Shaping a nanobody against an Hpt domain

The starting design is a 123-residue nanobody that sits with its CDR1 and CDR3 loops against a mostly helical surface of an Hpt domain-containing protein from Methylophaga sp. All structures and binding outcomes here come from computation, with nothing measured.

Target sequence: MEKIMDNKMLFDKAQLLGRVDNDTVLVEQLMSLYIKQLSQMIESLKEALVLEDKRQVLSLAHKIKGSSVTICCQLISQKAAEIENHLINDNFNVAFIKDFISQIEHDARQFSSLLKDN

Starting nanobody: QVQLQESGGGLVQAGGSLRVSCAASGRISGFYAMAWFRQAPGKEREFLAAMSSDGRATYGDSVRGRFTISRDYAKNSVDLQLDGLRPEDTAVYYCAAILVLGGNPDYDNVAYWGQGTQVTVSS

Folding the sequences together gives this model.
């Protein structure tokens, strides 16, 4: 039970399948695309944080949140939203943002293992 | 499953115009952009244009203002109008369904290809 709920928060495959009329090939392709794009956005987000580019950090957090909602990855979406909300509230705590980036990276690795477990 | 069928290719004189069409025979979810590519002899397949499910068009640099993509939702078809054709536009033109997530098409991740239609531009 708890493993099913944890996996569902990381990636709700059933919800995504419902959106694509149970096209399993499409779901696998979307998962692969998401991991590629997420990896690129995480690296860009780290670079933006090093440069203290607030606007770019906000933009990338927003993009990660949006794509994660679309693919039904609630856990990653919620963590990206924490970064976004932090900046919208006129905060820029580097340690806070770094911590959430690290959490997103961990979740991305866990998501990648789901693609391999086909 | 989606099947894509191109039509409208042929022989045309330089400076002329041609319209190629792509009919889809299956359901296409909102995660697909419909796109046109081409492949000239001895060259890699090249992106030309895409139409997202919300009707937004994107063009490759090589077709600046000469090619126009349009979509007919009722027929599940996507057309490419080819104007100002040159001999270097000679190629097999392919319809594709491309996955879109987060607004940017991944041109390396084409889900379905058509069989292609030949366009030949004589000098």
């Amino acid at each position: 039970m708890e493993k099913i709920m944890d996996n569902k928060m990381l990636f709700d495959k059933a919800q995504l399948l419902g959106r694509v009329d149970n096209d399993t090939v499409l779901v696998e392709q979307l998962m692969s695309l998401y991991i590629k794009q997420l990896s690129q956005m995480i690296e860009s987000l780290k670079e933006a944080l090093v440069l203290e580019d607030k606007r770019q950090v906000l933009s990338l957090a927003h993009k990660i949140k949006g794509s994660s909602v679309t693919i039904c990855c609630q856990l990653i979406s919620q963590k990206a939203a924490e970064i976004e909300n932090h900046l919208i509230n006129d905060n820029f705590n580097v340690a806070f943002i770094k911590d959430f980036i690290s959490q997103i990276e961990h979740d991305a690795r866990q998501f990648s293992s789901l693609l391999k477990d086909n | 499953q989606v099947q894509l069928q191109e039509s409208g290719g042929g022989l045309v004189q330089a400076g002329g115009s041609l319209r190629v069409s792509c009919a889809a025979s299956g359901r296409i979810s909102g995660f697909y952009a419909m796109a046109w590519f081409r492949q000239a002899p001895g060259k890699e397949r090249e992106f030309l244009a895409a139409m997202s499910s919300d009707g937004r068009a994107t063009y490759g640099d090589s077709v600046r203002g000469r090619f126009t993509i349009s979509r007919d939702y009722a027929k599940n078809s996507v057309d490419l109008q080819l104007d100002g054709l040159r001999p270097e536009d000679t190629a097999v033109y392919y319809c594709a369904a491309i996955l879109v997530l987060g607004g940017n098409p991944d041109y390396d991740n084409v889900a379905y290809w058509g069989q292609g239609t030949q366009v030949t531009v004589s000098s």

Residues are numbered sequentially along each chain, without an antibody numbering scheme. In CDR1, the nanobody's Phe31 rests against the target's Leu16, Arg19, Val20, Leu30 and Thr70, while its Tyr32 covers the target's Leu26. In CDR3, Leu99 lies on the target's Leu26, Gln29 and Leu30, and Leu101 meets the target's Leu33, Tyr34, Thr70 and Ile71. Further along that loop, the backbone of Asn104 hydrogen-bonds to the target's Gln37, and Asp106 touches the target's Leu33 and forms a salt bridge with its Lys36.

Each mutant is made from the best design so far, the incumbent, and compared with it. All mutations are in the nanobody.

L99F, in CDR3, gives a predicted loss. Leucine here lies against the target's Leu26, Gln29 and Leu30, but with phenylalanine the nanobody cannot be placed reliably. Both side chains are hydrophobic, so the likely problem is shape: a broad, rigid ring may not fit against this helix. The starting design remains the incumbent.

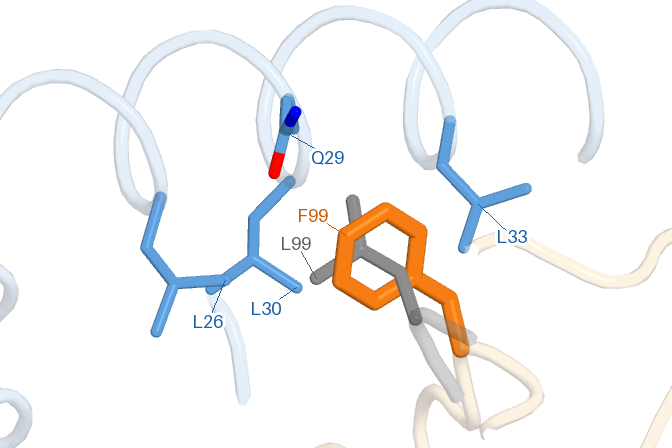
L99F beside the target's Leu26, Gln29, Leu30 and Leu33, with the old side chain gray, the new one orange and target residues blue. In every panel, a dashed line is a polar contact in that particular model; the text follows the consensus of the predictions, so the two can differ.

L101N brings a large predicted loss and is dropped. The leucine's contacts with the target's Leu33, Tyr34, Thr70 and Ile71 give way to an uncertain binding mode. Asparagine is close to leucine in size, but its amide needs hydrogen-bond partners, which this largely nonpolar patch probably cannot supply.

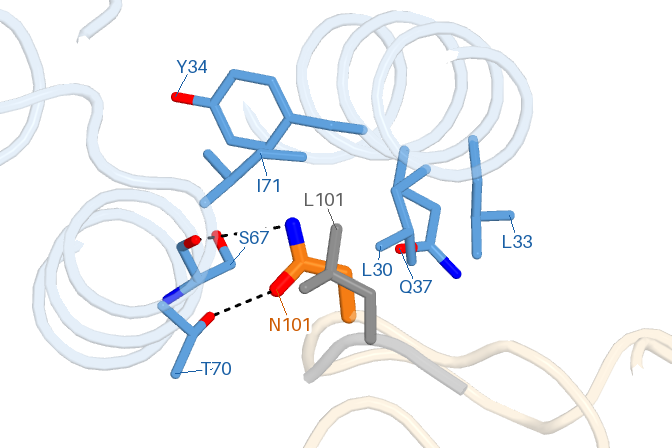
L101N with the surrounding target residues, including Leu33, Tyr34, Thr70 and Ile71.

With L101G the result is a predicted loss, so Leu101 stays. Again no dependable complex emerges. Glycine removes the side chain that covers the target's Leu33 and Tyr34, and it may also loosen the loop. The penalty is smaller than for asparagine, perhaps because an empty space costs less than a buried polar group.

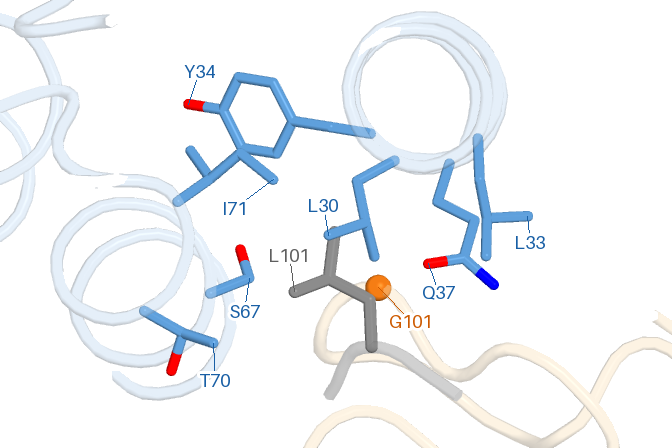
L101G near the target's Leu33, Tyr34, Thr70 and Ile71.

The double mutant S52N/L99V yields a predicted gain and becomes the incumbent. Position 52, in CDR2, has no lasting contact with the target as either serine or asparagine. Val99 keeps leucine's contacts with the target's Leu26, Gln29 and Leu30, and the nanobody's Phe31 now reaches Leu26 too. A shorter hydrophobic side chain may let the loops settle more snugly, but the two mutations arrive together and neither can be credited alone.

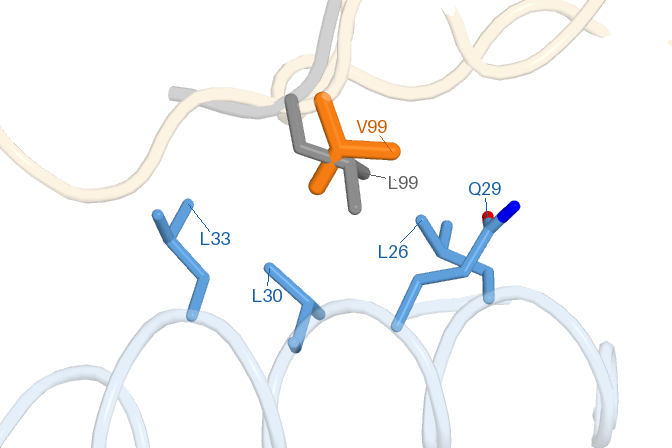
L99V against the target's Leu26, Gln29, Leu30 and Leu33.

V99T produces a large predicted loss, and valine is retained. Where Val99 rests on the target's Leu26, Gln29 and Leu30, the threonine mutant has no well-defined placement. The comparison is instructive because threonine has nearly the shape of valine, with a hydroxyl replacing a methyl. That points to polarity as the cause, since a hydroxyl pressed against leucines gives up water and gets little back.

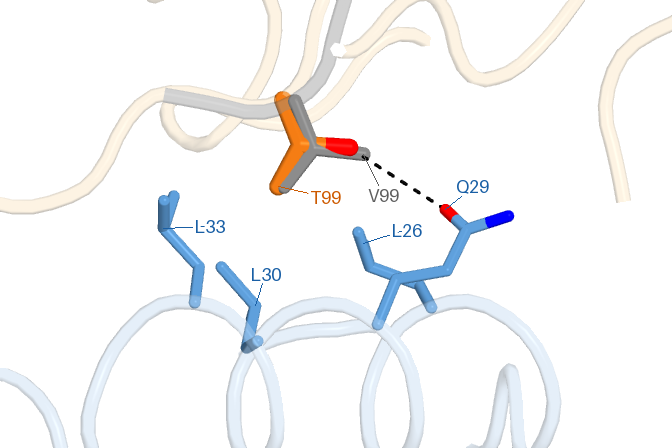
V99T facing the target's Leu26, Gln29, Leu30 and Leu33.

For L101D, the outcome is a large predicted loss, leaving the incumbent unchanged. Aspartate replaces the leucine lying on the target's Leu33, Tyr34, Thr70 and Ile71, and the docking becomes unreliable. A carboxylate is costly to strip of water, and none of those residues offers a positive charge in return.

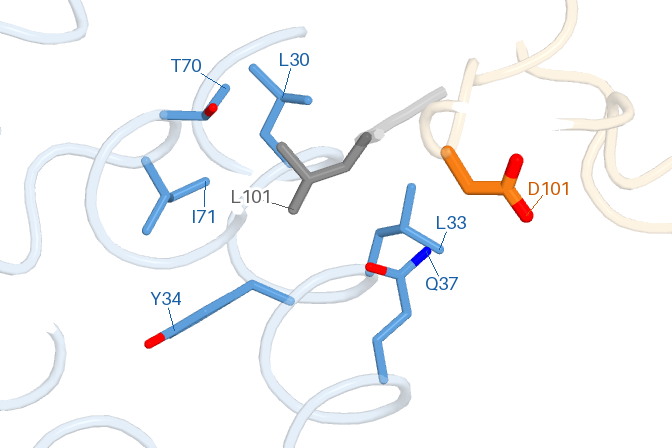
L101D, laid onto the earlier design's pose, near the target's Leu33, Tyr34, Thr70 and Ile71.

Y32L, in CDR1, leaves the prediction essentially unchanged and is not adopted. Leucine touches the target's Leu26 just as tyrosine does. Elsewhere, the nanobody's Tyr112 gains a hydrogen bond to the target's Asp23, while its Arg27 leaves the target's Asp21 and its Phe31 leaves Leu26. These shifts may cancel, and the aromatic ring appears dispensable at this position.

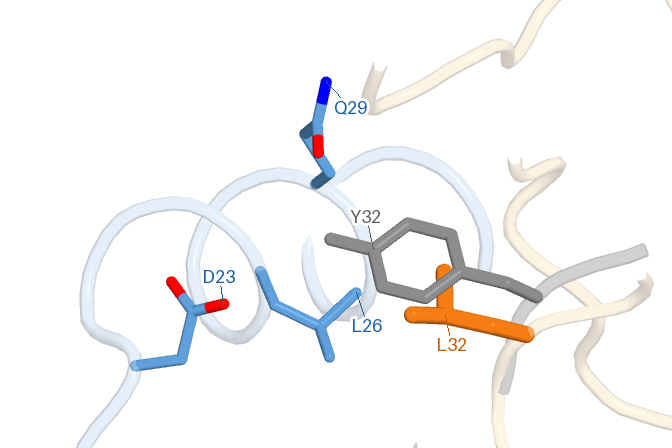
Y32L alongside the target's Asp23, Leu26 and Gln29.

G30R, also in CDR1, gives a predicted gain and is carried forward. Gly30 has no persistent target contact, whereas Arg30 comes close to the target's Arg19, a pairing of like charges that would ordinarily be unfavorable. The nanobody's Arg27 also loses its contact with the target's Asp21. The contacts do not explain this gain.

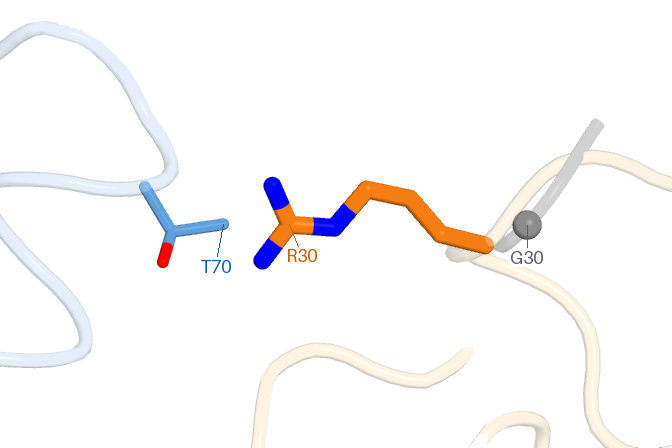
G30R near the target's Thr70.

G102F, in CDR3, results in a predicted loss and is set aside. The glycine only grazes the target's Gln37. Phe102 makes a backbone hydrogen bond to that residue and lays its ring against the target's Lys63. Added contacts therefore need not improve a design. Replacing glycine may strain the loop, though the contacts themselves show no cause.

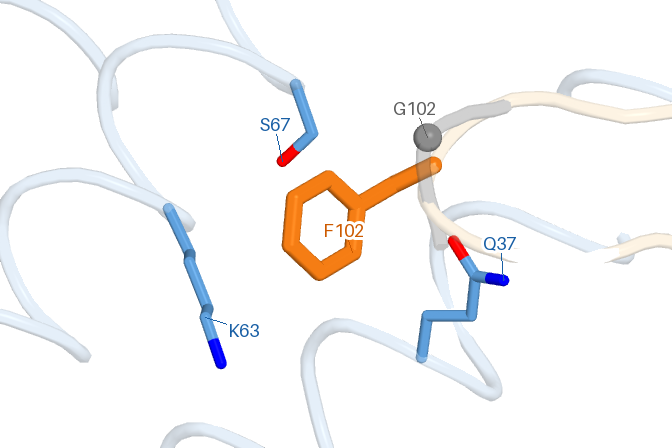
G102F with the target's Gln37, Lys63 and Ser67.

A large predicted loss follows from F31L, so Phe31 is kept. In the incumbent, this CDR1 ring spans the target's Val20, Leu30 and Thr70. With leucine, the nanobody finds no convincing position on the target. Hydrophobic character alone seems insufficient here, and the larger, flatter ring is probably needed to bridge residues from different helices.

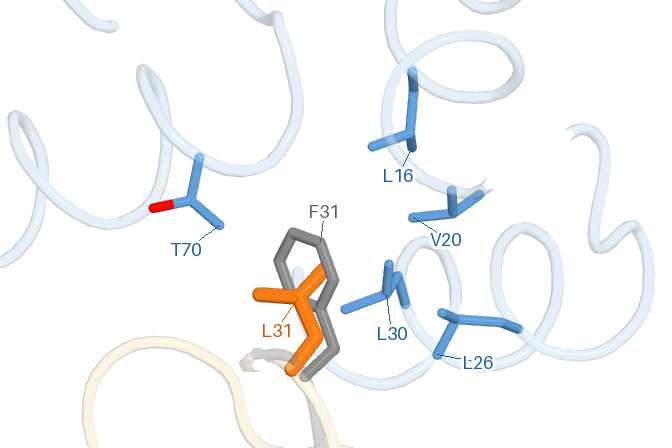
F31L among the target's Leu16, Val20, Leu26, Leu30 and Thr70.

Y107E, in CDR3, makes a predicted gain and joins the incumbent. Neither tyrosine nor glutamate holds a contact with the target, and the only reported difference nearby is that the nanobody's Val99 loses touch with the target's Leu26. An effect on loop shape or overall charge is possible, but no contact accounts for the result.

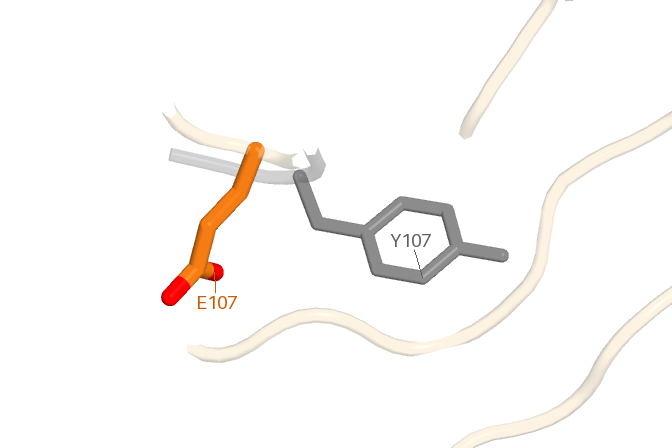
Y107E, with no target residue close enough to be drawn.

G102F, now tested with Glu107 present, is about neutral in the prediction, and glycine stays. The light touch on the target's Gln37 again becomes a backbone hydrogen bond, this time without the Lys63 contact. The nanobody's Val99 trades the target's Leu33 for Leu26, and its Leu101 picks up the target's Ser67. The same mutation can thus fare differently as its background changes, although in neither setting does the extra hydrogen bond bring a net benefit.

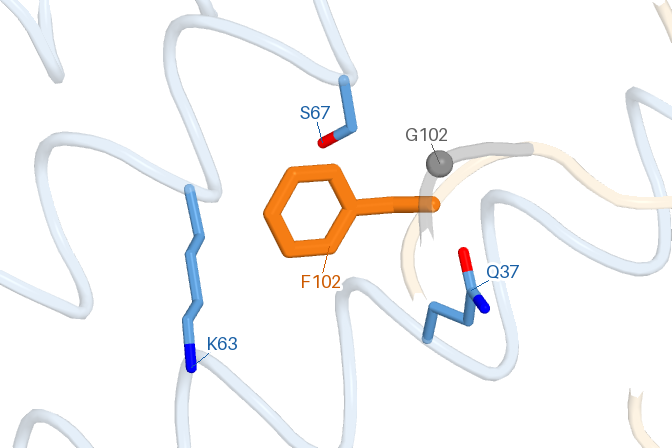
G102F in the Glu107 background, beside the target's Gln37, Lys63 and Ser67.

D108Y, in CDR3, leads to a predicted loss and is discarded. Asp108 just brushes the target's Lys36, while tyrosine makes no stable contact at all. Opposite charges attract even without a close salt bridge, so removing a negative charge near this lysine plausibly explains the loss.

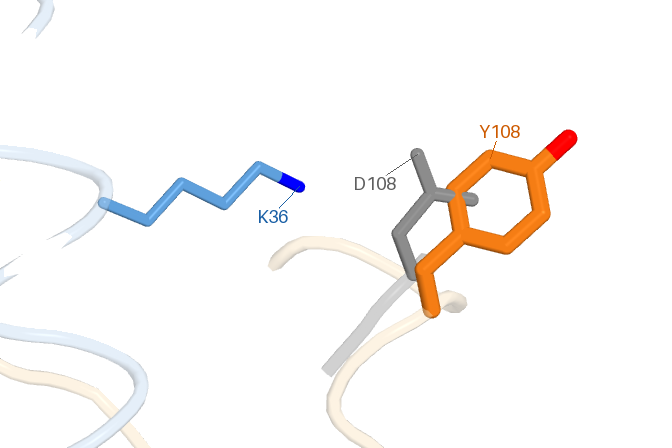
D108Y near the target's Lys36.

N109D, at the neighboring position, delivers a predicted gain and becomes the incumbent. Asn109 makes only marginal contact with the target's Leu33 and Lys36, whereas Asp109 forms a salt bridge with Lys36. The nanobody's Tyr112 also gains a hydrogen bond to the target's Gln29, while its Leu101 loses the target's Ile71. Because the mutation adds charge with little change in shape, the salt bridge is the likeliest source of the gain.

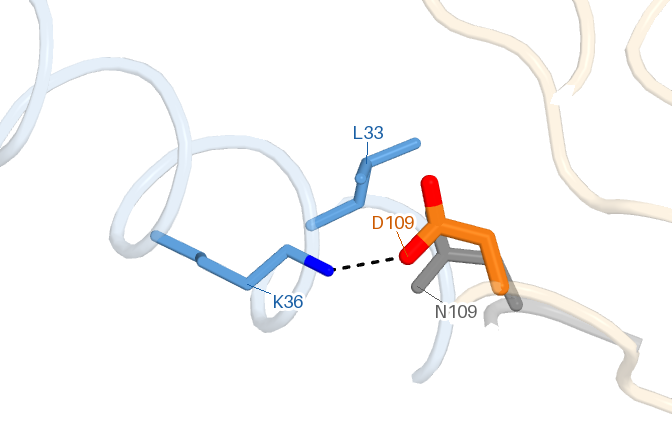
N109D next to the target's Leu33 and Lys36.

V99D/L101F incurs a large predicted loss and is not kept. In the incumbent, Val99 contacts the target's Gln29, Leu30 and Leu33, and Leu101 contacts its Leu33, Tyr34 and Thr70. The double mutant has no trustworthy bound arrangement. Given the threonine result, a charge at position 99 is a reasonable suspect, but Phe101 is never tested alone and its share is unknown.

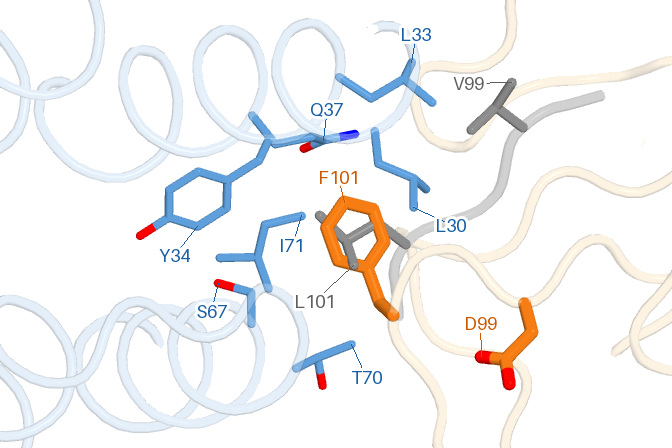
V99D/L101F with target residues including Leu30, Leu33, Tyr34 and Thr70.

The best design overall carries G30R/S52N/L99V/Y107E/N109D. It shows a large predicted gain over the start, and its interface is modelled with confidence.

Final nanobody: QVQLQESGGGLVQAGGSLRVSCAASGRISRFYAMAWFRQAPGKEREFLAAMNSDGRATYGDSVRGRFTISRDYAKNSVDLQLDGLRPEDTAVYYCAAIVVLGGNPDEDDVAYWGQGTQVTVSS

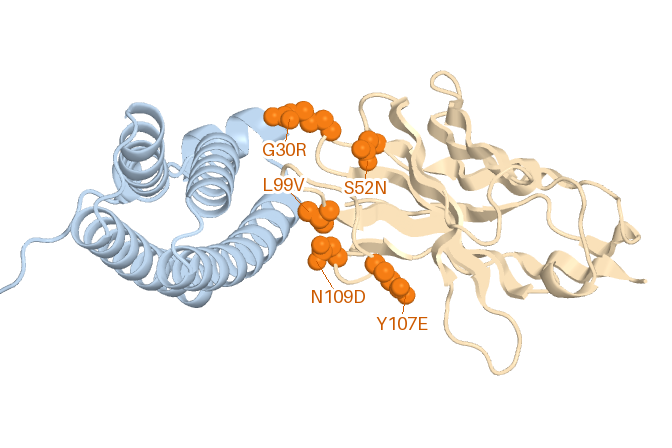
The whole final complex, with the target pale blue, the nanobody pale orange and side chains that differ from the start as orange spheres.

For this target, the predictions favor a closely fitted hydrophobic center. The nanobody's Phe31 covers the target's Val20, Leu26, Leu30 and Thr70, and is best left aromatic. Position 99 suits a compact nonpolar side chain such as valine against the target's Gln29, Leu30 and Leu33. Position 101 suits leucine against the target's Leu33, Tyr34 and Thr70. Position 32 is more forgiving, accepting tyrosine or leucine over the target's Leu26.

Around that center, the predictions favor negative charge near the target's Lys36, supplied by the nanobody's Asp108 and Asp109. In the final model, the nanobody's Arg27 also pairs with the target's Asp21, its Tyr32 and Tyr112 hydrogen-bond to the target's Gln29, and its framework Gln1 touches the target's Val25. Arg30 and Glu107 are favored for reasons the contacts leave open. The changes to avoid are polar or charged side chains at 99 and 101, phenylalanine at 99, glycine at 101, leucine at 31 and tyrosine at 108, while phenylalanine at 102 offers no predicted advantage.